# Editing a minibinder against a polyketide cyclase

The site on this polyketide cyclase from a Gemmatimonadota bacterium posed a problem of mixed chemistry. A binder had to cover nonpolar side chains spread over helices, strands and loops while accommodating two positively charged arginines among them. All structures and binding outcomes here were computed, with no affinity measurements behind them.

Target sequence: MATVRHSDSIFIQRAVADVFAYMDDVRLEHEWQPNLRDAEQEPPGAAAVGTRRHYVTDFMGRPVKNSYEVKTYEPNQRVVLESMPDSTVTATNEILWASEGTGTRVTMSVEGKPKGVLRFVPGAVLETAFREQMKESLSLLKQRLESEA

Starting 72-residue minibinder: QKFKSMEELEKKFKELIKKLEELAKEVGDNDFDSEELLDFIDDYKNSPKGFEEIEDAYDIMAKAYEILKKQQ

Folding the sequences together gives this model.
Amino acid sequence: MATVRHSDSIFIQRAVADVFAYMDDVRLEHEWQPNLRDAEQEPPGAAAVGTRRHYVTDFMGRPVKNSYEVKTYEPNQRVVLESMPDSTVTATNEILWASEGTGTRVTMSVEGKPKGVLRFVPGAVLETAFREQMKESLSLLKQRLESEA
Amino acid sequence: QKFKSMEELEKKFKELIKKLEELAKEVGDNDFDSEELLDFIDDYKNSPKGFEEIEDAYDIMAKAYEILKKQQ
Repeated sequence: MATVRHSDSIFIQRAVADVFAYMDDVRLEHEWQPNLRDAEQEPPGAAAVGTRRHYVTDFMGRPVKNSYEVKTYEPNQRVVLESMPDSTVTATNEILWASEGTGTRVTMSVEGKPKGVLRFVPGAVLETAFREQMKESLSLLKQRLESEA
Repeated sequence: QKFKSMEELEKKFKELIKKLEELAKEVGDNDFDSEELLDFIDDYKNSPKGFEEIEDAYDIMAKAYEILKKQQ
């Protein structure tokens, strides 16, 4: 069973605090994550280590449930999320924010293994799906943040 | 609704599995394990929600086939 590893970055002409605040608000995440059907944070409000985020996303034509726990929470710098046992994927997601001139370099990384029926999907297909989803999400993120300024 | 019986679903799924095997070989992807998928079908076909589970798997694998085909 293959491990998916992918990383991508994008430059956003907005201050780090603005980019972080937008990305860290699960209520707004559907605006830049086009396959997101539902997102819930437990407890609600400000995130911290131990905060859980429960997602329902469209993946390869079906809704999949993935829950994560915040393992690292460094505002404006780094967040690490690890999948919970009931997730469809065993995964670690990392987001890095770094100042770049007057804007922000955002780097998103995923490392994971599919579970359940997704484990049958050829590795090349999984890699493509994750890469294209991440690229689309980062592109929409930039568009949203740069249009709102 | 897409399939009227488990027998029909099984037949169509096995046809899809053969197509996936062939295409995976063409593109050099050796991660596809058709035997494990056939075992999944056999394990679930008699379970209470097996039809739903196998139909969901079929939909995912059909999409996987279309994605793989487009990558050629």

## Step 1. Position 56

Given alanine in place of binder Asp56, the variant was expected to equal the running best, the starting design, in binding. In helix 3, a salt bridge to target Arg62 became a simple packing contact, suggesting that the charge pair added little. The edit was not kept.

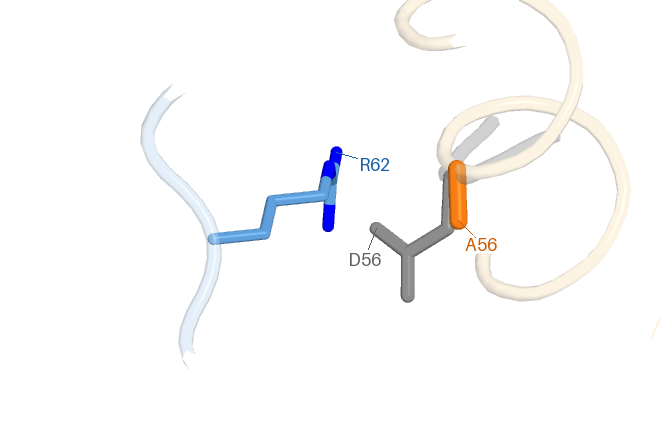
Alanine in place of Asp56 beside target Arg62, with the old side chain gray, the new one orange and the target blue. Dashes in these pictures mark polar contacts in a single prediction; some don't hold up in repeat predictions, and the text doesn't count them.

## Step 2. Positions 56 and 60

With alanine in place of binder Asp56 and tyrosine in place of Ile60, predicted binding was better. Tyrosine, in helix 3, met the same target residues as isoleucine: Met60, Arg62, Val117 and Leu118. Since Ala56 alone had been neutral, the gain probably came from tyrosine, whose broad ring may have covered this patch more fully. Both edits were carried forward.

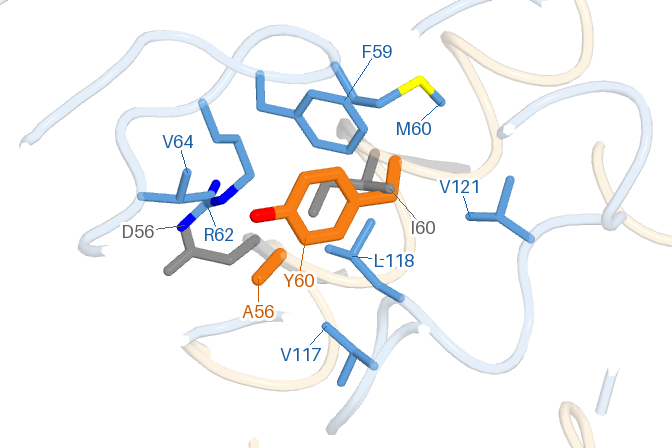
Tyrosine in place of Ile60 and alanine in place of Asp56, with target Met60, Arg62, Val117 and Leu118.

## Step 3. Positions 60 and 71

The form with histidine in place of binder Tyr60 and asparagine in place of Gln71 was predicted to perform worse than the running best. Histidine kept tyrosine's partners and added a hydrogen bond to the backbone of target Met60. Further along helix 3, the shorter Asn71 lost glutamine's hydrogen bond to target Thr128. Either the smaller ring or the shorter reach could have been responsible, and both edits were dropped.

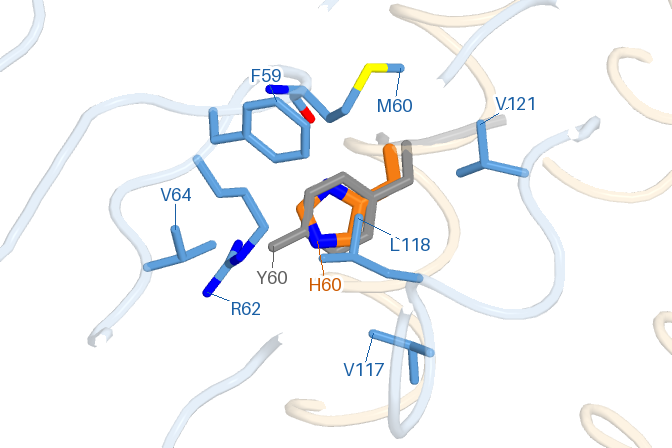
Histidine in place of Tyr60, with target Met60, Arg62, Val117 and Leu118.

## Step 4. Position 53

When isoleucine was introduced in place of binder Glu53, modelled binding was weakened. This helix 3 glutamate had only grazed target Val117, and isoleucine found no lasting partner. The contacts did not explain the loss, and Glu53 stayed.

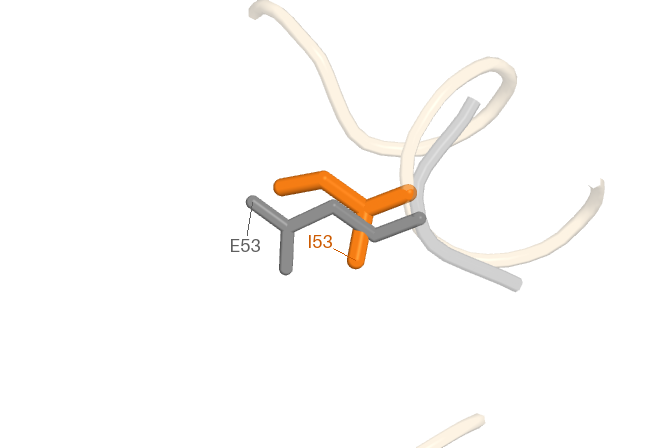
Isoleucine in place of Glu53, with no target residue near enough to be drawn.

## Step 5. Positions 26, 27, 29 and 71

Given lysine in place of binder Glu26, leucine in place of Val27, phenylalanine in place of Asp29 and methionine in place of Gln71, the variant was expected to surpass the running best. Loop residue Phe29 rested on target Ala124, which aspartate had scarcely reached. Met71 exchanged a hydrogen bond to target Thr128 for packing against target Ala124, Val125 and Thr128. The helix 1 positions, 26 and 27, had no persistent target contact before or after. Added nonpolar coverage plausibly helped, although no edit was isolated. All four were carried forward.

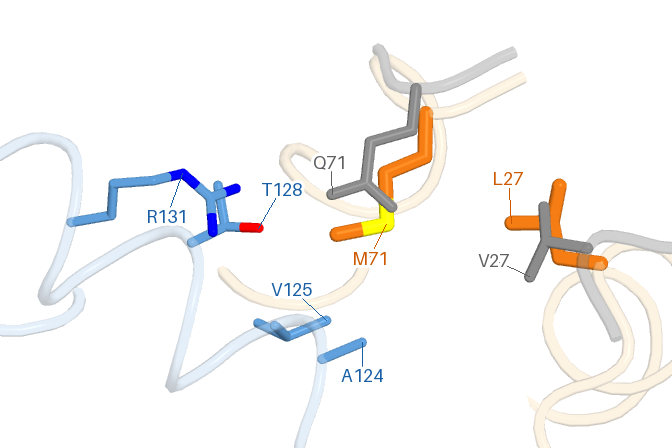
Methionine in place of Gln71 and leucine in place of Val27, with target Ala124, Val125 and Thr128.

## Step 6. Positions 56 and 60

With tyrosine in place of binder Ala56 and arginine in place of Tyr60, predicted binding was worse. Tyr56 reached target Val117 as well as Arg62. Arg60 hydrogen-bonded to the backbone of target Phe59 and Met60 but lost contact with target Arg62, perhaps through repulsion between like charges. Neither edit was retained.

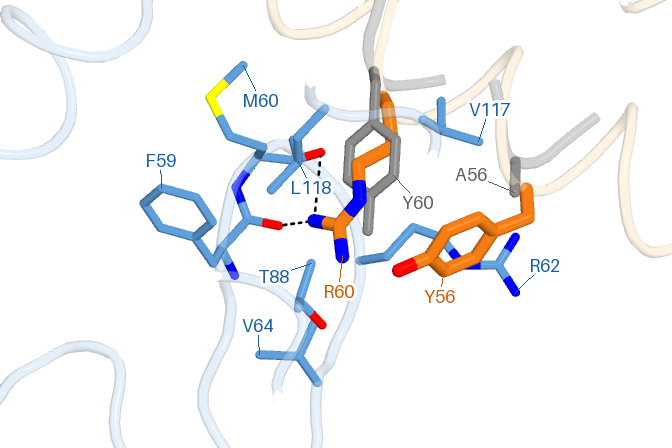
Arginine in place of Tyr60 and tyrosine in place of Ala56, with target Phe59, Met60, Arg62 and Val117.

## Step 7. Positions 32, 37, 60 and 67

The form with tyrosine in place of binder Phe32, isoleucine in place of Leu37, tryptophan in place of Tyr60 and tyrosine in place of Ile67 was predicted to perform far worse than the running best. Tyr32 hydrogen-bonded to the backbone of target Phe120, a residue Ile37 still touched. Trp60 additionally reached target Phe59 and Val64, while Tyr67 left target Met60 and gained target Ala129 and a hydrogen bond to Glu132.

Elsewhere, binder Asp31 lost its hold on target Pro122 and Gly123, and binder Phe40 parted from target Val117. The larger rings may have shifted the fit. All four edits were discarded.

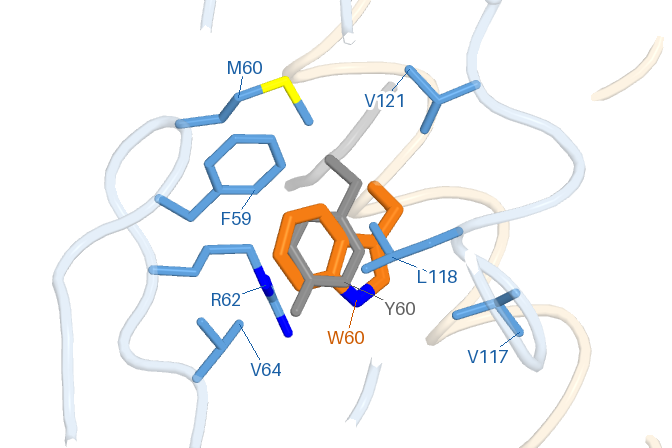
Tryptophan in place of Tyr60, with target Phe59, Met60, Arg62 and Val64.

## Step 8. Position 68

When methionine was introduced in place of binder Leu68, computed binding was improved. Both side chains lay against target Val125 from helix 3, and binder Phe29 now also met target Pro122. Flexible, unbranched methionine may have let neighbouring surfaces settle together. The edit joined the running best.

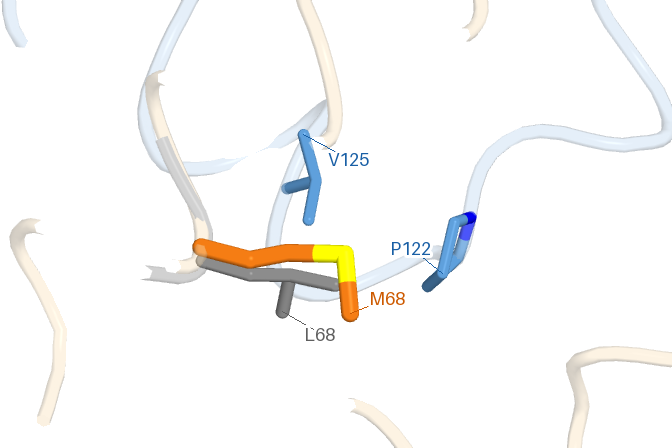
Methionine in place of Leu68, with target Pro122 and Val125.

## Step 9. Positions 36 and 37

Given aspartate in place of both binder Glu36 and Leu37, the variant was expected to fall far short of the running best. In helix 2, the shorter Asp36 lost the salt bridge to target Arg119 and contact with target Phe120. Asp37 still touched that phenylalanine, but set a charge against a nonpolar ring, probably at a cost in lost hydration. The pair was rejected.

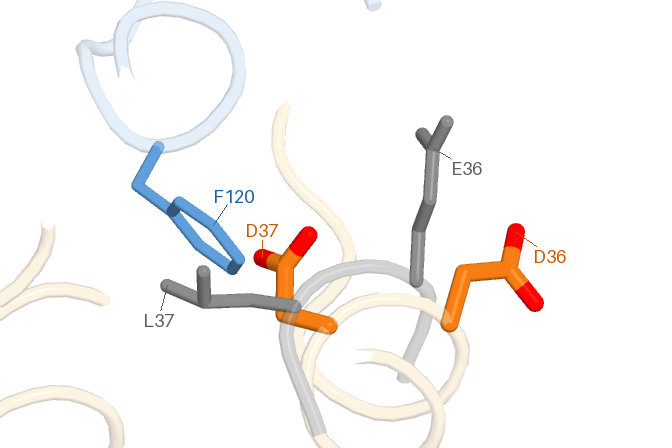
Aspartate in place of Leu37 and Glu36 near target Phe120, with the old binder laid onto the new pose.

## Step 10. Positions 59 and 64

With glutamate in place of binder Asp59 and phenylalanine in place of Ala64, predicted binding was far worse. Glu59 preserved the salt bridge from helix 3 to target Arg62. Where alanine had made only glancing contacts, Phe64 pressed against target Leu118, Val121, Val125 and Leu126. However, binder Ala56 and Tyr60 lost target Arg62, and binder Glu36 lost its salt bridge. The ring may have wedged the surfaces apart. Neither edit was kept.

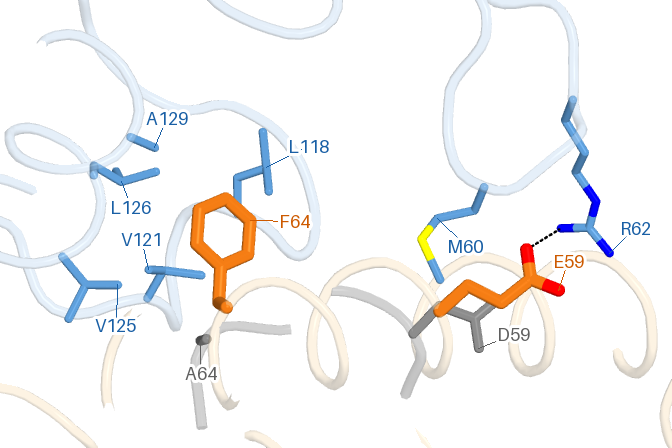
Phenylalanine in place of Ala64 and glutamate in place of Asp59, with target Arg62, Leu118, Val121 and Val125.

## Step 11. Positions 32, 55, 59 and 60

The form with tyrosine in place of binder Phe32, arginine in place of Glu55, proline in place of Asp59 and isoleucine in place of Tyr60 was predicted to perform far worse than the running best. It could not be placed reliably on the target, so its contacts were unknown. Proline removed an acidic partner of target Arg62 and may have distorted helix 3, but the cause remained uncertain. The set was dropped.

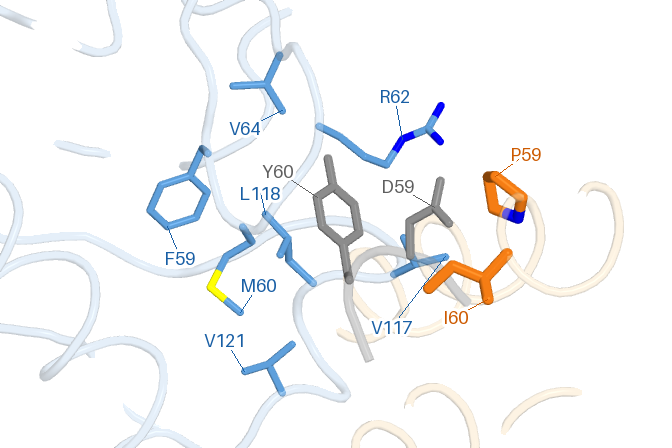
Isoleucine in place of Tyr60 and proline in place of Asp59, laid onto the earlier design's pose near target Met60 and Arg62.

## Step 12. Positions 38 and 56

When lysine was introduced in place of binder Leu38 and glutamate in place of Ala56, modelled binding was left essentially unchanged. Neither side chain at position 38, in helix 2, steadily engaged the target. Glu56 touched target Val117 as well as Arg62, without forming a salt bridge. The running best stood.

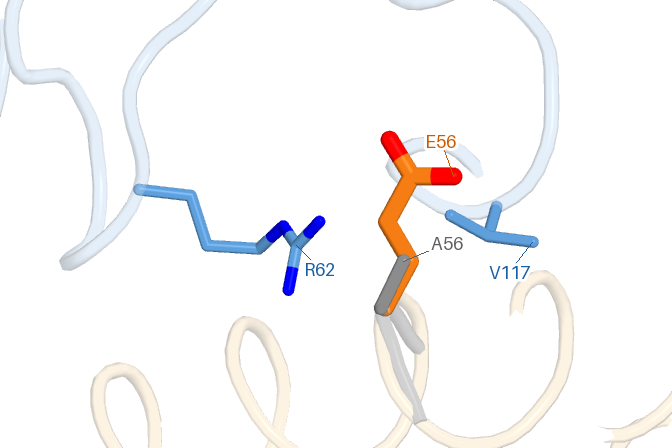
Glutamate in place of Ala56, with target Arg62 and Val117.

## Step 13. Positions 37 and 40

Given tyrosine in place of binder Leu37 and tryptophan in place of Phe40, the variant was expected to fall far short of the running best. Both helix 2 positions kept their packing partners, and Tyr37 added a hydrogen bond to the backbone of target Phe120. The salt bridge from binder Glu36 to target Arg119 disappeared, possibly because the extra bulk displaced the helix. Both edits were discarded.

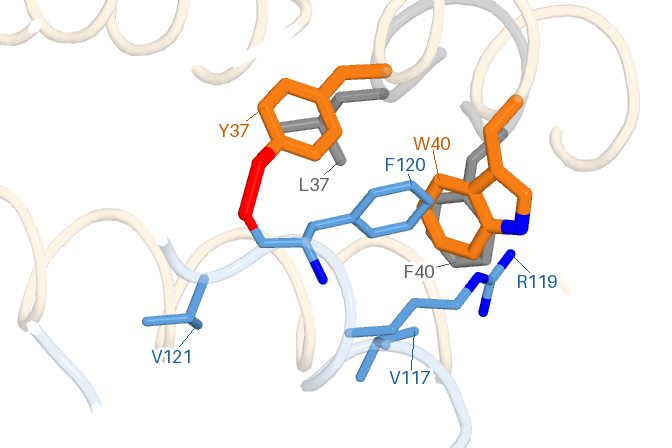
Tryptophan in place of Phe40 and tyrosine in place of Leu37, with target Val117, Arg119 and Phe120.

## Step 14. Positions 56 and 60

With histidine in place of binder Ala56 and glutamate in place of Tyr60, predicted binding was far worse. His56 hydrogen-bonded to target Arg62. Glu60 gained target Phe59 but lost target Met60 and Arg62, and binder Lys63 and Ile67 also let go of that methionine. A carboxylate was probably a poor substitute for a ring in this largely nonpolar patch. Neither edit was retained.

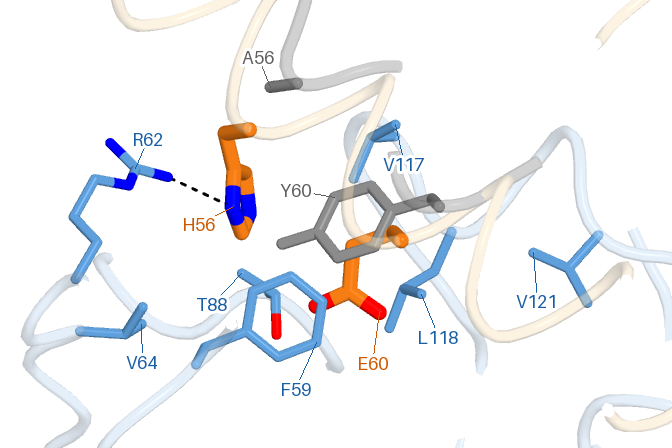
Glutamate in place of Tyr60 and histidine in place of Ala56, with target Phe59, Arg62, Val117 and Leu118.

## Step 15. Position 67

The form with proline in place of binder Ile67 was predicted to perform worse than the running best. Isoleucine had spanned target Met60, Val125 and Thr128, whereas proline merely brushed the valine. Lost packing and proline's tendency to disrupt helices were both plausible causes, and Ile67 stayed.

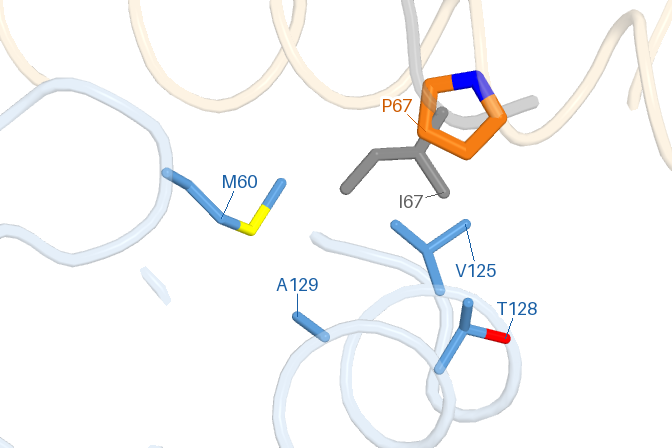
Proline in place of Ile67, with target Met60, Val125 and Thr128.

## Step 16. Positions 41 and 61

When valine was introduced in place of binder Ile41 and leucine in place of Met61, computed binding was about the same. Position 41, in helix 2, made no lasting target contact in either form. In helix 3, Leu61 covered target Phe120 and Val121 as methionine had, suggesting that either nonpolar chain sufficed. The edits were not carried forward.

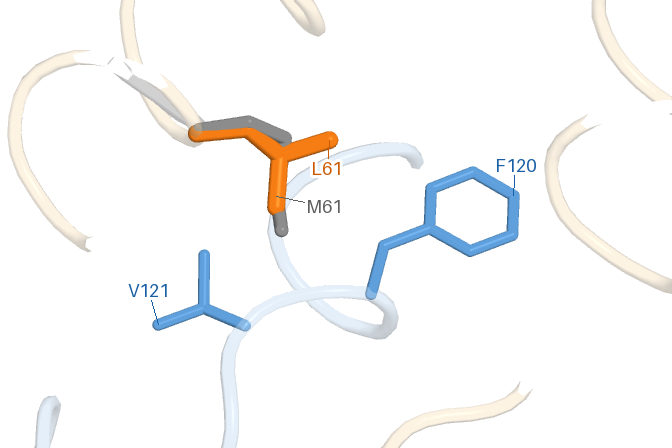
Leucine in place of Met61, with target Phe120 and Val121.

## The overall best design

The design from step 8 was the overall best, with a confidently modelled interface and far better predicted binding than the start. It carried Lys26, Leu27, Phe29, Ala56, Tyr60, Met68 and Met71.

Final sequence: QKFKSMEELEKKFKELIKKLEELAKKLGFNDFDSEELLDFIDDYKNSPKGFEEIEAAYDYMAKAYEIMKKMQ

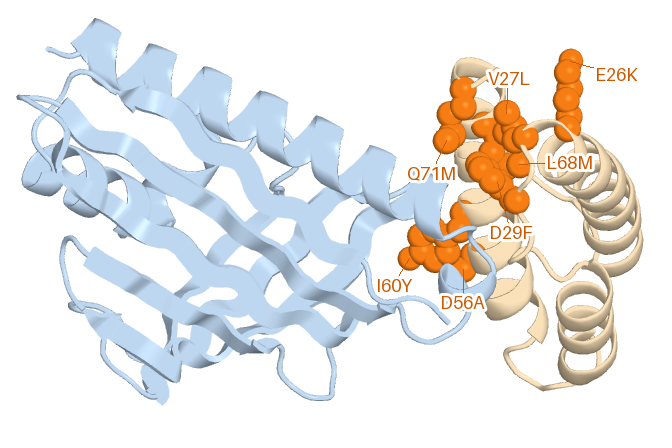
The whole final complex, with the target pale blue, the binder pale orange and side chains that differ from the start as orange spheres.

## What the predictions favored

The predictions favored a mostly nonpolar face on binder helix 3. Tyrosine at 60 covered target Met60, Arg62, Val117 and Leu118, methionine or leucine at 61 met target Phe120 and Val121, and isoleucine at 67 and methionine at 68 lay on target Val125. Binder Leu37 and Phe40 covered target Phe120 from helix 2, while loop residues Phe29, Asp31 and Phe32 gathered around target Pro122. Acidic binder Glu36 and Asp59 paired with target Arg119 and Arg62, respectively, whereas position 56 needed no charge.

The predictions disfavored proline in helix 3 and isoleucine at 53. On the evidence of combined edits only, they also argued against charge at 37 or 60 and against extra bulk at 37, 40, 60, 64 or 67. New hydrogen bonds repeatedly failed to rescue variants that gave up established contacts.